# Mutating a nanobody against a Bacteroides polysaccharide deacetylase

The target was a Bacteroides polysaccharide deacetylase, or possibly one domain of it: MDYISSESEIGKLIEEADLIIGAGITAYEGVLRRKPVIVVGDYGLGGLVTPDTFRKHYNNRFRGKINGVRNESFSLENLEKEIYKSFNLTFQELQMMSNQTITLQNI

The starting nanobody, numbered sequentially along its chain, was: QVQLQESGGGLVEAGGSLRLSCLGSGLYSSLREVGWFRQAPGKEREFVASIILSSGTTNYADSVKGRFTISRDNAKNTVYLQMSSLKPEDTAVYYCAGKTYLNRTVWGQGTQVTVSS

Predicted starting complex, target first:
Amino acid sequence: MDYISSESEIGKLIEEADLIIGAGITAYEGVLRRKPVIVVGDYGLGGLVTPDTFRKHYNNRFRGKINGVRNESFSLENLEKEIYKSFNLTFQELQMMSNQTITLQNI
Amino acid sequence: QVQLQESGGGLVEAGGSLRLSCLGSGLYSSLREVGWFRQAPGKEREFVASIILSSGTTNYADSVKGRFTISRDNAKNTVYLQMSSLKPEDTAVYYCAGKTYLNRTVWGQGTQVTVSS
Repeated sequence: MDYISSESEIGKLIEEADLIIGAGITAYEGVLRRKPVIVVGDYGLGGLVTPDTFRKHYNNRFRGKINGVRNESFSLENLEKEIYKSFNLTFQELQMMSNQTITLQNI
Repeated sequence: QVQLQESGGGLVEAGGSLRLSCLGSGLYSSLREVGWFRQAPGKEREFVASIILSSGTTNYADSVKGRFTISRDNAKNTVYLQMSSLKPEDTAVYYCAGKTYLNRTVWGQGTQVTVSS
């Protein structure tokens, strides 16, 4: 699986999105750009990034490894639940997680 | 389909006050939250303040707490940003944004605020 080859290409696509579903750098860039992000990757459905779940997602590099389980909870029903949760994220919550990402990447 | 339009921008001296308005049209009831963002030349757009339209719950960036007040008048489909004790660093284009109950963001066109020393 190939990622977009440059940061500017990924950033431009993310700026146009209302919701990001993905993993790794795409998820990271989504959070940085204040977009709602649902992590789905090699380890299955990691779920919506919220203030409560942000640190867990950041610590596993947005790869979807939650509780060490791969693909266990992934279903269209579970994804739909995460999408509905994303509707409740506020501007302030998205900004807070972006700020936390900037803080953490700067050590 | 909701549209937002800002007004009230202009030139004001440091220490002065200005009130921005964000007028909504169309399906205003589809909006859950309205916020103000600003962007100065050469900087990224930053959050200023927001209000949940149903509850009136407000949030502010630290840089504007105590100086700016966000409020709503749901009967007029309008959100206000009262800016007081203005500083030159408040100079920016101010954008009104609405977030719908379906997580879609709608932006206004922006209004220029310039604070002179």

All structures and binding outcomes here came from computation, and none was measured.

## Gly35Tyr and Leu102Ile

Gly35Tyr with Leu102Ile appeared highly detrimental to predicted binding. In the starting binder, Gly35 of CDR1 grazed target Phe91, and Leu102 of CDR3 packed against target Phe87. The mutant could not be placed reliably on the target. Tyrosine may have lacked room where glycine had no side chain, or isoleucine's earlier branch point may have fitted poorly. The starting design remained the parent.

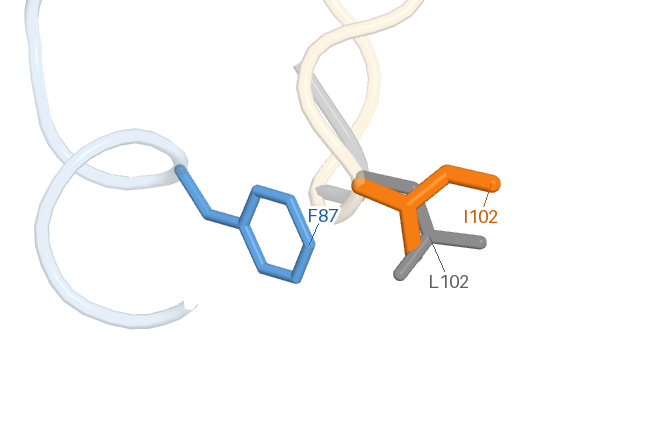
Leu102Ile near target Phe87, overlaid on the parent's pose, with the old side chain gray, the new one orange and target residues blue. Throughout, dashed lines are the polar contacts of just the one model drawn; the text goes by what most predictions agree on, which may be fewer bonds.

## Arg32Pro and Gly35Val

Given Arg32Pro and Gly35Val, the binder was predicted to bind far worse. Arg32, in CDR1, had rested against target Asn88, and no dependable pose emerged for the mutant. Proline removes a long polar side chain and constrains the backbone, while valine adds bulk near target Phe91. Either could have been responsible, and neither was kept.

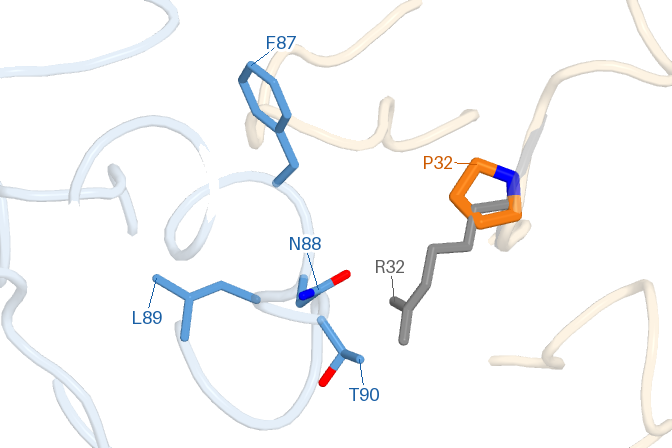
Arg32Pro overlaid on the parent's pose, with target Phe87, Asn88, Leu89 and Thr90.

## Ala97Arg and Thr105Ser

With the parent as the baseline, Ala97Arg and Thr105Ser sharply lowered predicted affinity. Both original CDR3 residues had packed against target Phe91, but the mutant's placement was uncertain. Arginine may have been too large and polar for that spot, and serine lacks a methyl group that could have helped cover the ring. The parent stood.

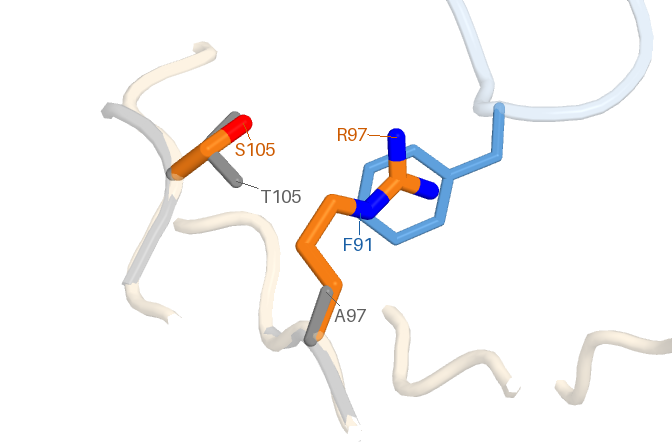
Ala97Arg and Thr105Ser overlaid on the parent's pose, with target Phe91.

## Asn59Ile and Ala97Pro

The reading for Asn59Ile with Ala97Pro was a large gain in predicted affinity. In CDR2, Asn59 had packed against target Gln92, whereas isoleucine reached Thr90 as well. Pro97 kept alanine's contact with target Phe91. Elsewhere, binder Asn103 gained a hydrogen bond to target Ser86, and binder Arg45 made a backbone hydrogen bond with target Arg34.

Isoleucine plausibly offered a broader nonpolar surface, and proline may have stiffened the base of CDR3, although their contributions were not separated. This design became the parent.

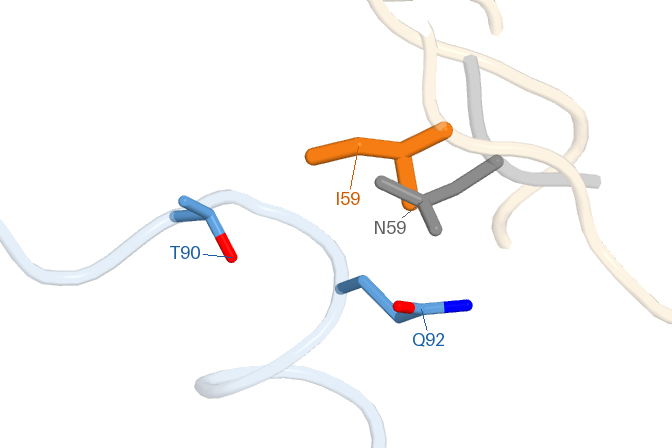
Asn59Ile with target Thr90 and Gln92.

## Gly35Trp and Pro97Phe

Swapped into the new parent, Gly35Trp and Pro97Phe severely impaired modelled binding. Both replaced small residues next to target Phe91 with aromatic ones, and no credible pose resulted. Aromatic rings can pack well together, but these probably competed for the space that the target's ring needed. Both were discarded.

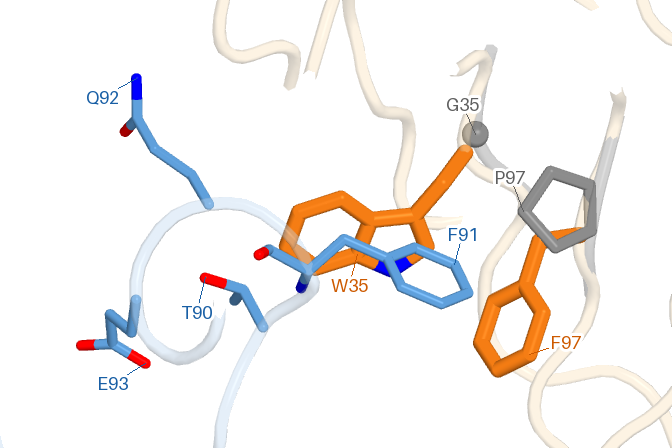
Gly35Trp and Pro97Phe overlaid on the parent's pose, with target Thr90, Phe91, Gln92 and Glu93.

## Gly35Pro and Asn103Tyr

Gly35Pro with Asn103Tyr appeared very harmful to predicted binding. Asn103, in CDR3, had hydrogen-bonded to target Ser86 and packed against Phe87, while the mutant had no reliable pose. Tyrosine carries its polar group much farther out and might not have preserved that bond. Proline could also have distorted the binder's backbone near target Phe91. The parent was retained.

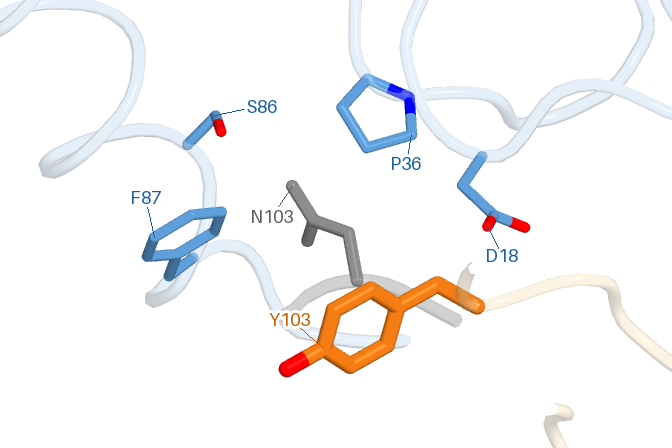
Asn103Tyr overlaid on the parent's pose, with target Asp18, Pro36, Ser86 and Phe87.

## Gly98Phe and Thr105Tyr

With Gly98Phe and Thr105Tyr in CDR3, the binder was expected to bind much worse. Phe98, like the glycine, only brushed target Phe91. Tyr105 kept threonine's contact with that ring and added target Pro36 and Leu94. Binder Arg32 gained hydrogen bonds to target Asn88 and the Phe87 backbone, but binder Leu102 lost its packing on Phe87.

The bulky rings may have displaced CDR3, though the contacts did not clearly explain so large a loss. New contacts alone were no guarantee of improvement, and the pair was dropped.

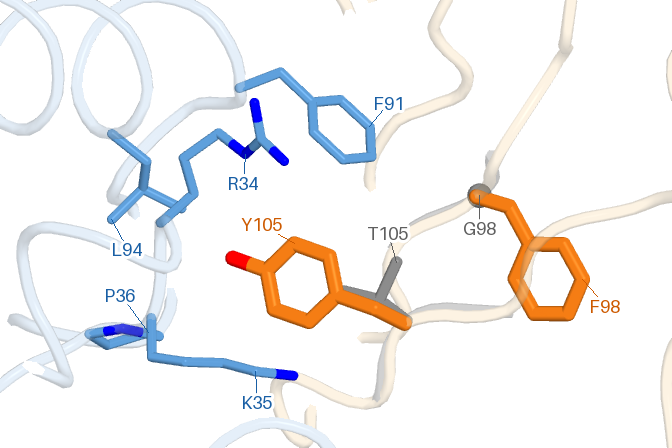
Gly98Phe and Thr105Tyr with target Arg34, Lys35, Pro36, Phe91 and Leu94.

## Lys99Met and Tyr101Asn

Relative to the parent, Lys99Met and Tyr101Asn raised predicted affinity. In CDR3, Lys99 had packed on target Phe91 and hydrogen-bonded to the Leu89 backbone. Methionine kept only the packing, and Asn101, like the tyrosine, hardly touched target Phe87. Binder Arg32 left target Asn88, packed against Phe87 and hydrogen-bonded to the backbones of Phe87 and Leu89.

One interpretation was that methionine provided an uncharged neighbor for the ring while arginine took over lysine's polar role. Both mutations were carried forward.

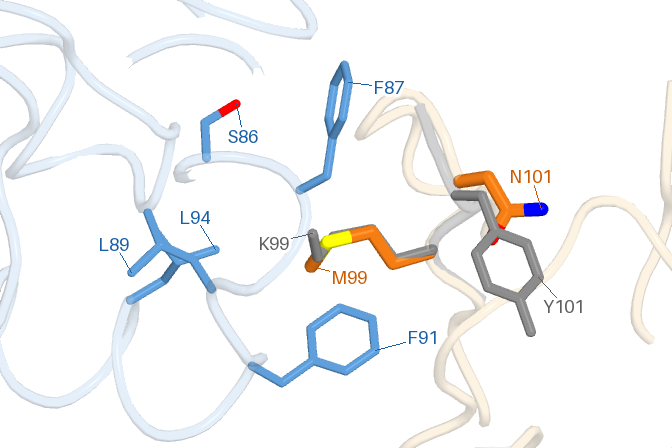
Lys99Met and Tyr101Asn with target Ser86, Phe87, Leu89, Phe91 and Leu94.

## Arg104Ile and Thr105Val

For Arg104Ile with Thr105Val, the prediction was a gain in affinity. Arg104, in CDR3, had packed against target Asp18, whereas isoleucine made only glancing contact with Glu16 and Asp18. Val105 still packed on target Phe91. Binder Leu102 gained packing on target Ala17 and a backbone-to-backbone hydrogen bond with Asp18.

Valine has threonine's shape with a methyl in place of the hydroxyl, which probably suited the aromatic ring. Giving up arginine beside acidic residues might seem costly, but it may have let the loop settle closer. The pair entered the parent together.

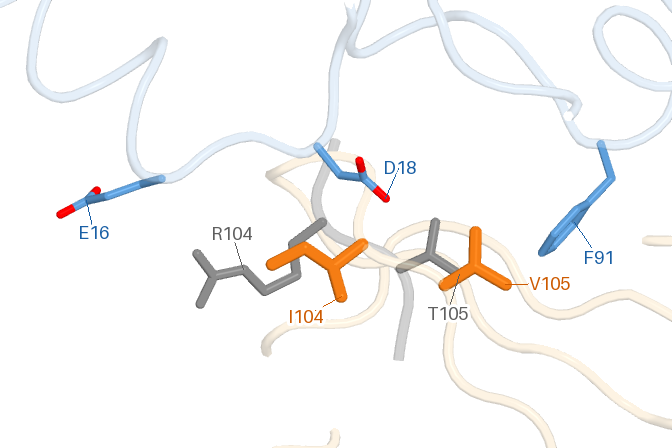
Arg104Ile and Thr105Val with target Glu16, Asp18 and Phe91.

## Leu31Phe and Asn103Leu

Introduced into this parent, Leu31Phe and Asn103Leu greatly weakened predicted binding. Leu31, in CDR1, had no consistent target contact, whereas Asn103 packed against target Asp18, Pro36 and Phe87 and hydrogen-bonded to Ser86. The mutant's pose was unresolved. Leucine is close to asparagine in size, but its side chain cannot hydrogen-bond, making it the likelier cause. Neither mutation was adopted.

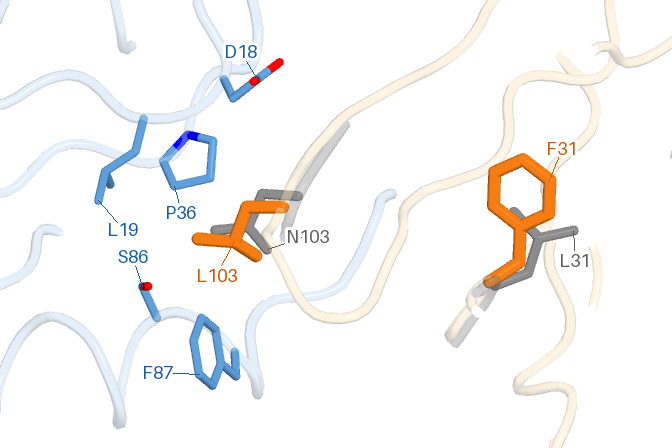
Leu31Phe and Asn103Leu with target Asp18, Leu19, Pro36, Ser86 and Phe87.

## Gly98Val and Val105Phe

Gly98Val with Val105Phe appeared strongly unfavorable for modelled binding. Gly98 had skimmed target Phe91 and Val105 had packed against it, but the mutant found no convincing placement. As with Gly98Phe and Thr105Tyr, enlarging both positions may have crowded the ring or cost CDR3 a conformation that needed glycine. The parent was unchanged.

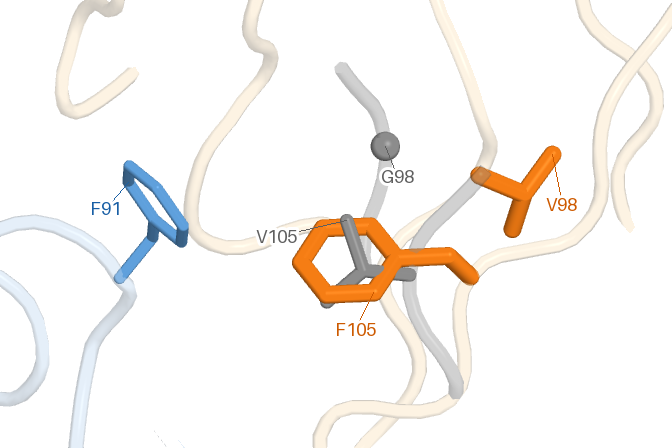
Gly98Val and Val105Phe with target Phe91.

## Glu33Asp and Val105Ile

Given Glu33Asp and Val105Ile, the binder was likely to bind far worse, according to the model. Glu33, in CDR1, had packed on target Thr90 and Phe91 and hydrogen-bonded to the Phe91 backbone. Although both mutations were conservative, no trustworthy pose remained. Aspartate may have been too short to reach the backbone, or isoleucine too large beside the ring. Both were set aside.

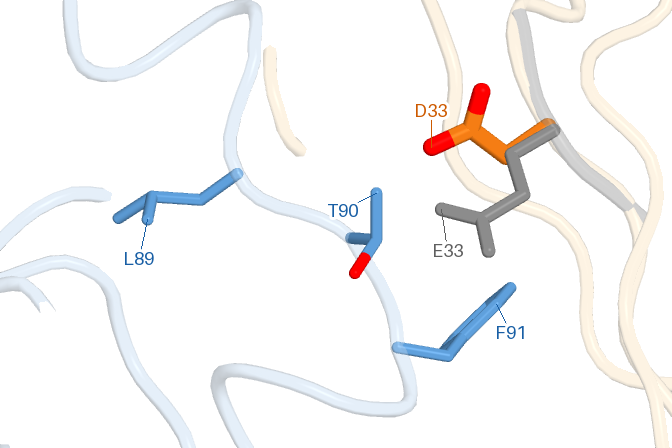
Glu33Asp overlaid on the parent's pose, with target Leu89, Thr90 and Phe91.

## Pro97Ala and Asn103Gly

Against the parent, Pro97Ala and Asn103Gly lowered predicted affinity substantially. Pro97 had packed on target Phe91, and Asn103 had contacted target Asp18, Pro36, Ser86 and Phe87. The mutant could not be positioned with confidence. Both mutations could have loosened CDR3, and glycine left no side chain for packing or hydrogen bonding. The parent was kept.

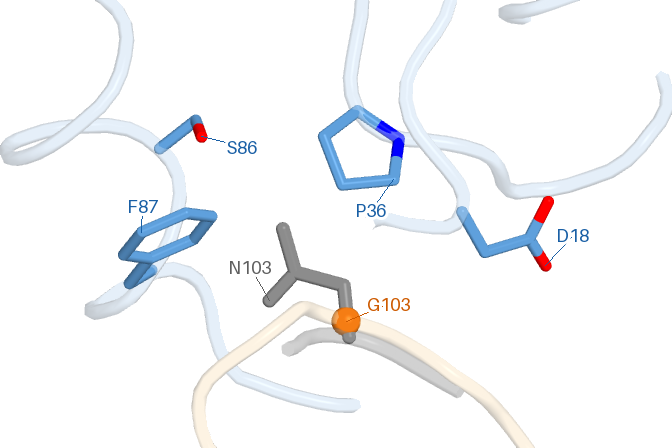
Asn103Gly with target Asp18, Pro36, Ser86 and Phe87.

## Arg32Gln and Gly35Pro

The assessment of Arg32Gln with Gly35Pro was a large loss of predicted affinity. Arg32 had packed on target Phe87 and hydrogen-bonded to the Phe87 and Leu89 backbones, and the mutant lacked a dependable pose. The shorter glutamine may not have bridged those sites. However, Gly35Pro had already accompanied one large loss and could have sufficed alone. Neither was retained.

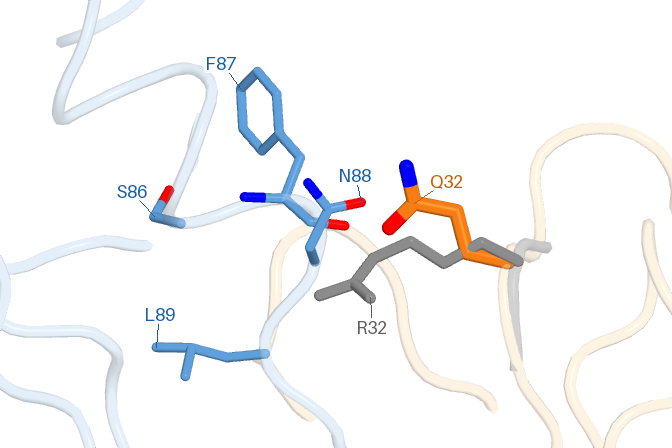
Arg32Gln overlaid on the parent's pose, with target Ser86, Phe87, Asn88 and Leu89.

## Pro97Ala and Asn101Arg

Placed in the parent, Pro97Ala and Asn101Arg heavily impaired predicted binding. Ala97 still packed on target Phe91, and Arg101 remained at the fringe of target Phe87. Binder Phe47 gained packing on target Gln95, and binder Asn103 gained a hydrogen bond to the target's Ser86 backbone. However, Asn103 lost its packing on target Asp18, and binder Leu102 lost both its packing on target Ala17 and its backbone bond with Asp18.

The mutations thus seemed to act at a distance, perhaps because proline had helped hold CDR3 in shape. The pair was rejected.

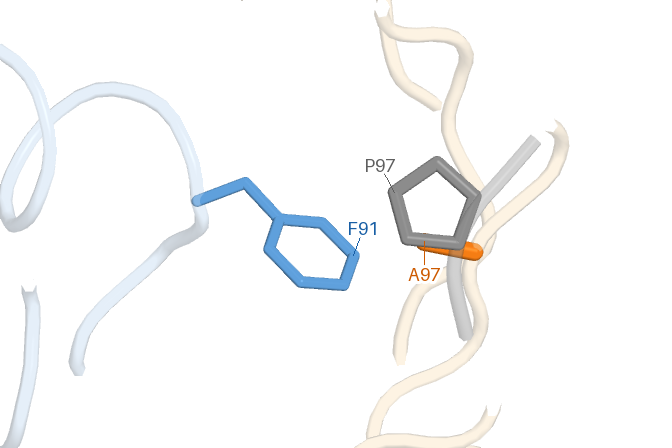
Pro97Ala with target Phe91.

## Gly35Leu and Ile59Leu

Gly35Leu with Ile59Leu appeared severely detrimental to computed binding. Ile59 had packed on target Thr90 and Gln92, but the mutant yielded no reliable pose. Leucine's different branching may have mattered at position 59, though added bulk at position 35, near target Phe91, was the more familiar suspect. The parent stayed.

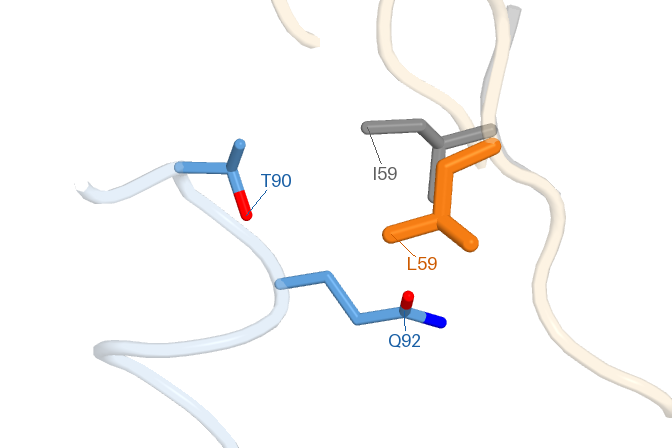
Ile59Leu overlaid on the parent's pose, with target Thr90 and Gln92.

## Gly35Phe and Ile104Val

Carrying Gly35Phe and Ile104Val, the binder was predicted to bind much more weakly. Its placement on the target was uncertain. Ile104 had only grazed target Glu16 and Asp18, so trimming it seemed a less likely cause than inserting a ring beside target Phe91. Neither mutation went forward.

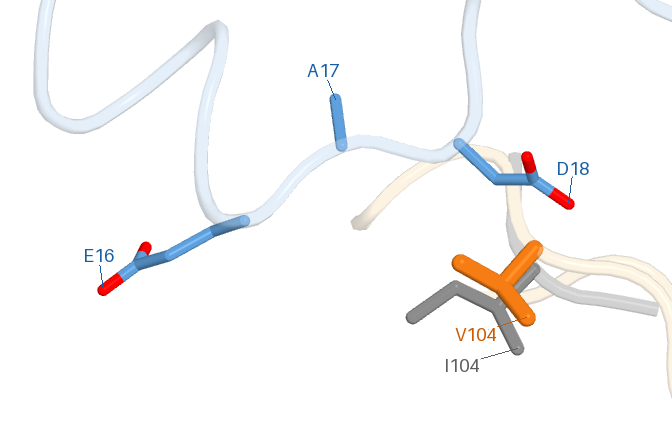
Ile104Val overlaid on the parent's pose, with target Glu16, Ala17 and Asp18.

## Glu33His and Ile104Thr

Compared with the parent, Glu33His and Ile104Thr steeply reduced predicted affinity. No convincing pose was found. Histidine lacks glutamate's negative charge and flexible reach, so it may have broken the hydrogen bond to the target's Phe91 backbone. Threonine altered only a marginal contact with target Glu16 and Asp18, but an effect on the loop could not be excluded. Both were discarded.

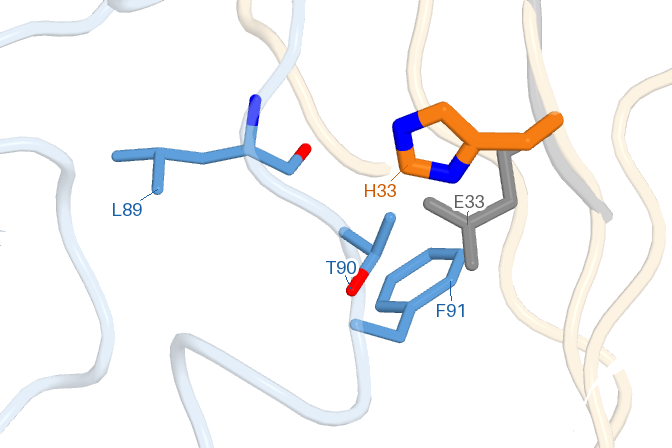
Glu33His overlaid on the parent's pose, with target Leu89, Thr90 and Phe91.

## What the predictions favored

The best design combined Asn59Ile, Ala97Pro, Lys99Met, Tyr101Asn, Arg104Ile and Thr105Val. It had a confidently modelled interface and was predicted to bind far better than the start.

Its sequence was: QVQLQESGGGLVEAGGSLRLSCLGSGLYSSLREVGWFRQAPGKEREFVASIILSSGTTIYADSVKGRFTISRDNAKNTVYLQMSSLKPEDTAVYYCPGMTNLNIVVWGQGTQVTVSS

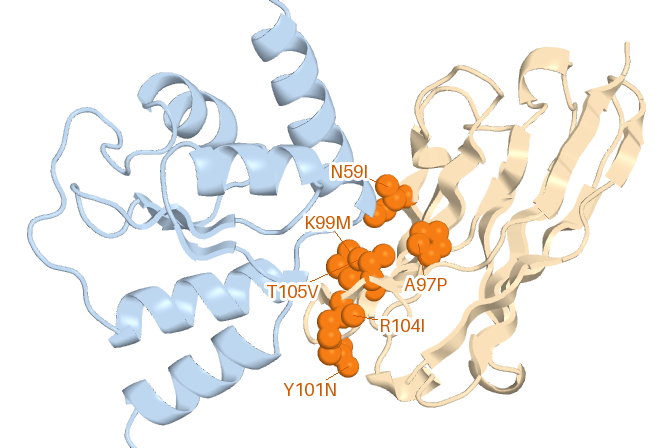
The final complex, with the target pale blue, the binder pale orange and side chains that differ from the start shown as orange spheres.

The predictions favored a close, nonpolar enclosure for target Phe91, formed by binder framework residues Phe37 and Phe47 with Pro97, Met99 and Val105. Next to it, the hydrophobic Ile59 covered target Thr90 and Gln92.

Around this core, they favored polar side chains with the reach to make hydrogen bonds: binder Glu33 to the target's Phe91 backbone, Arg32 to its Phe87 and Leu89 backbones, and Asn103 to its Ser86. Binder Leu102 extended the interface by packing on target Glu16, Ala17 and Phe87 and pairing backbones with Asp18. Positions 101 and 104 needed little direct contact. Binder Arg45 lay near the like-charged target Arg34, a possible liability that went untested.

Because mutations came in pairs, individual preferences remained inferences. Even so, the predictions argued against replacing binder Gly35 or Gly98, putting large side chains at positions 97 or 105, or giving up Arg32, Glu33 or Asn103. They favored leaving room for target Phe91 while preserving the hydrogen bonds around it.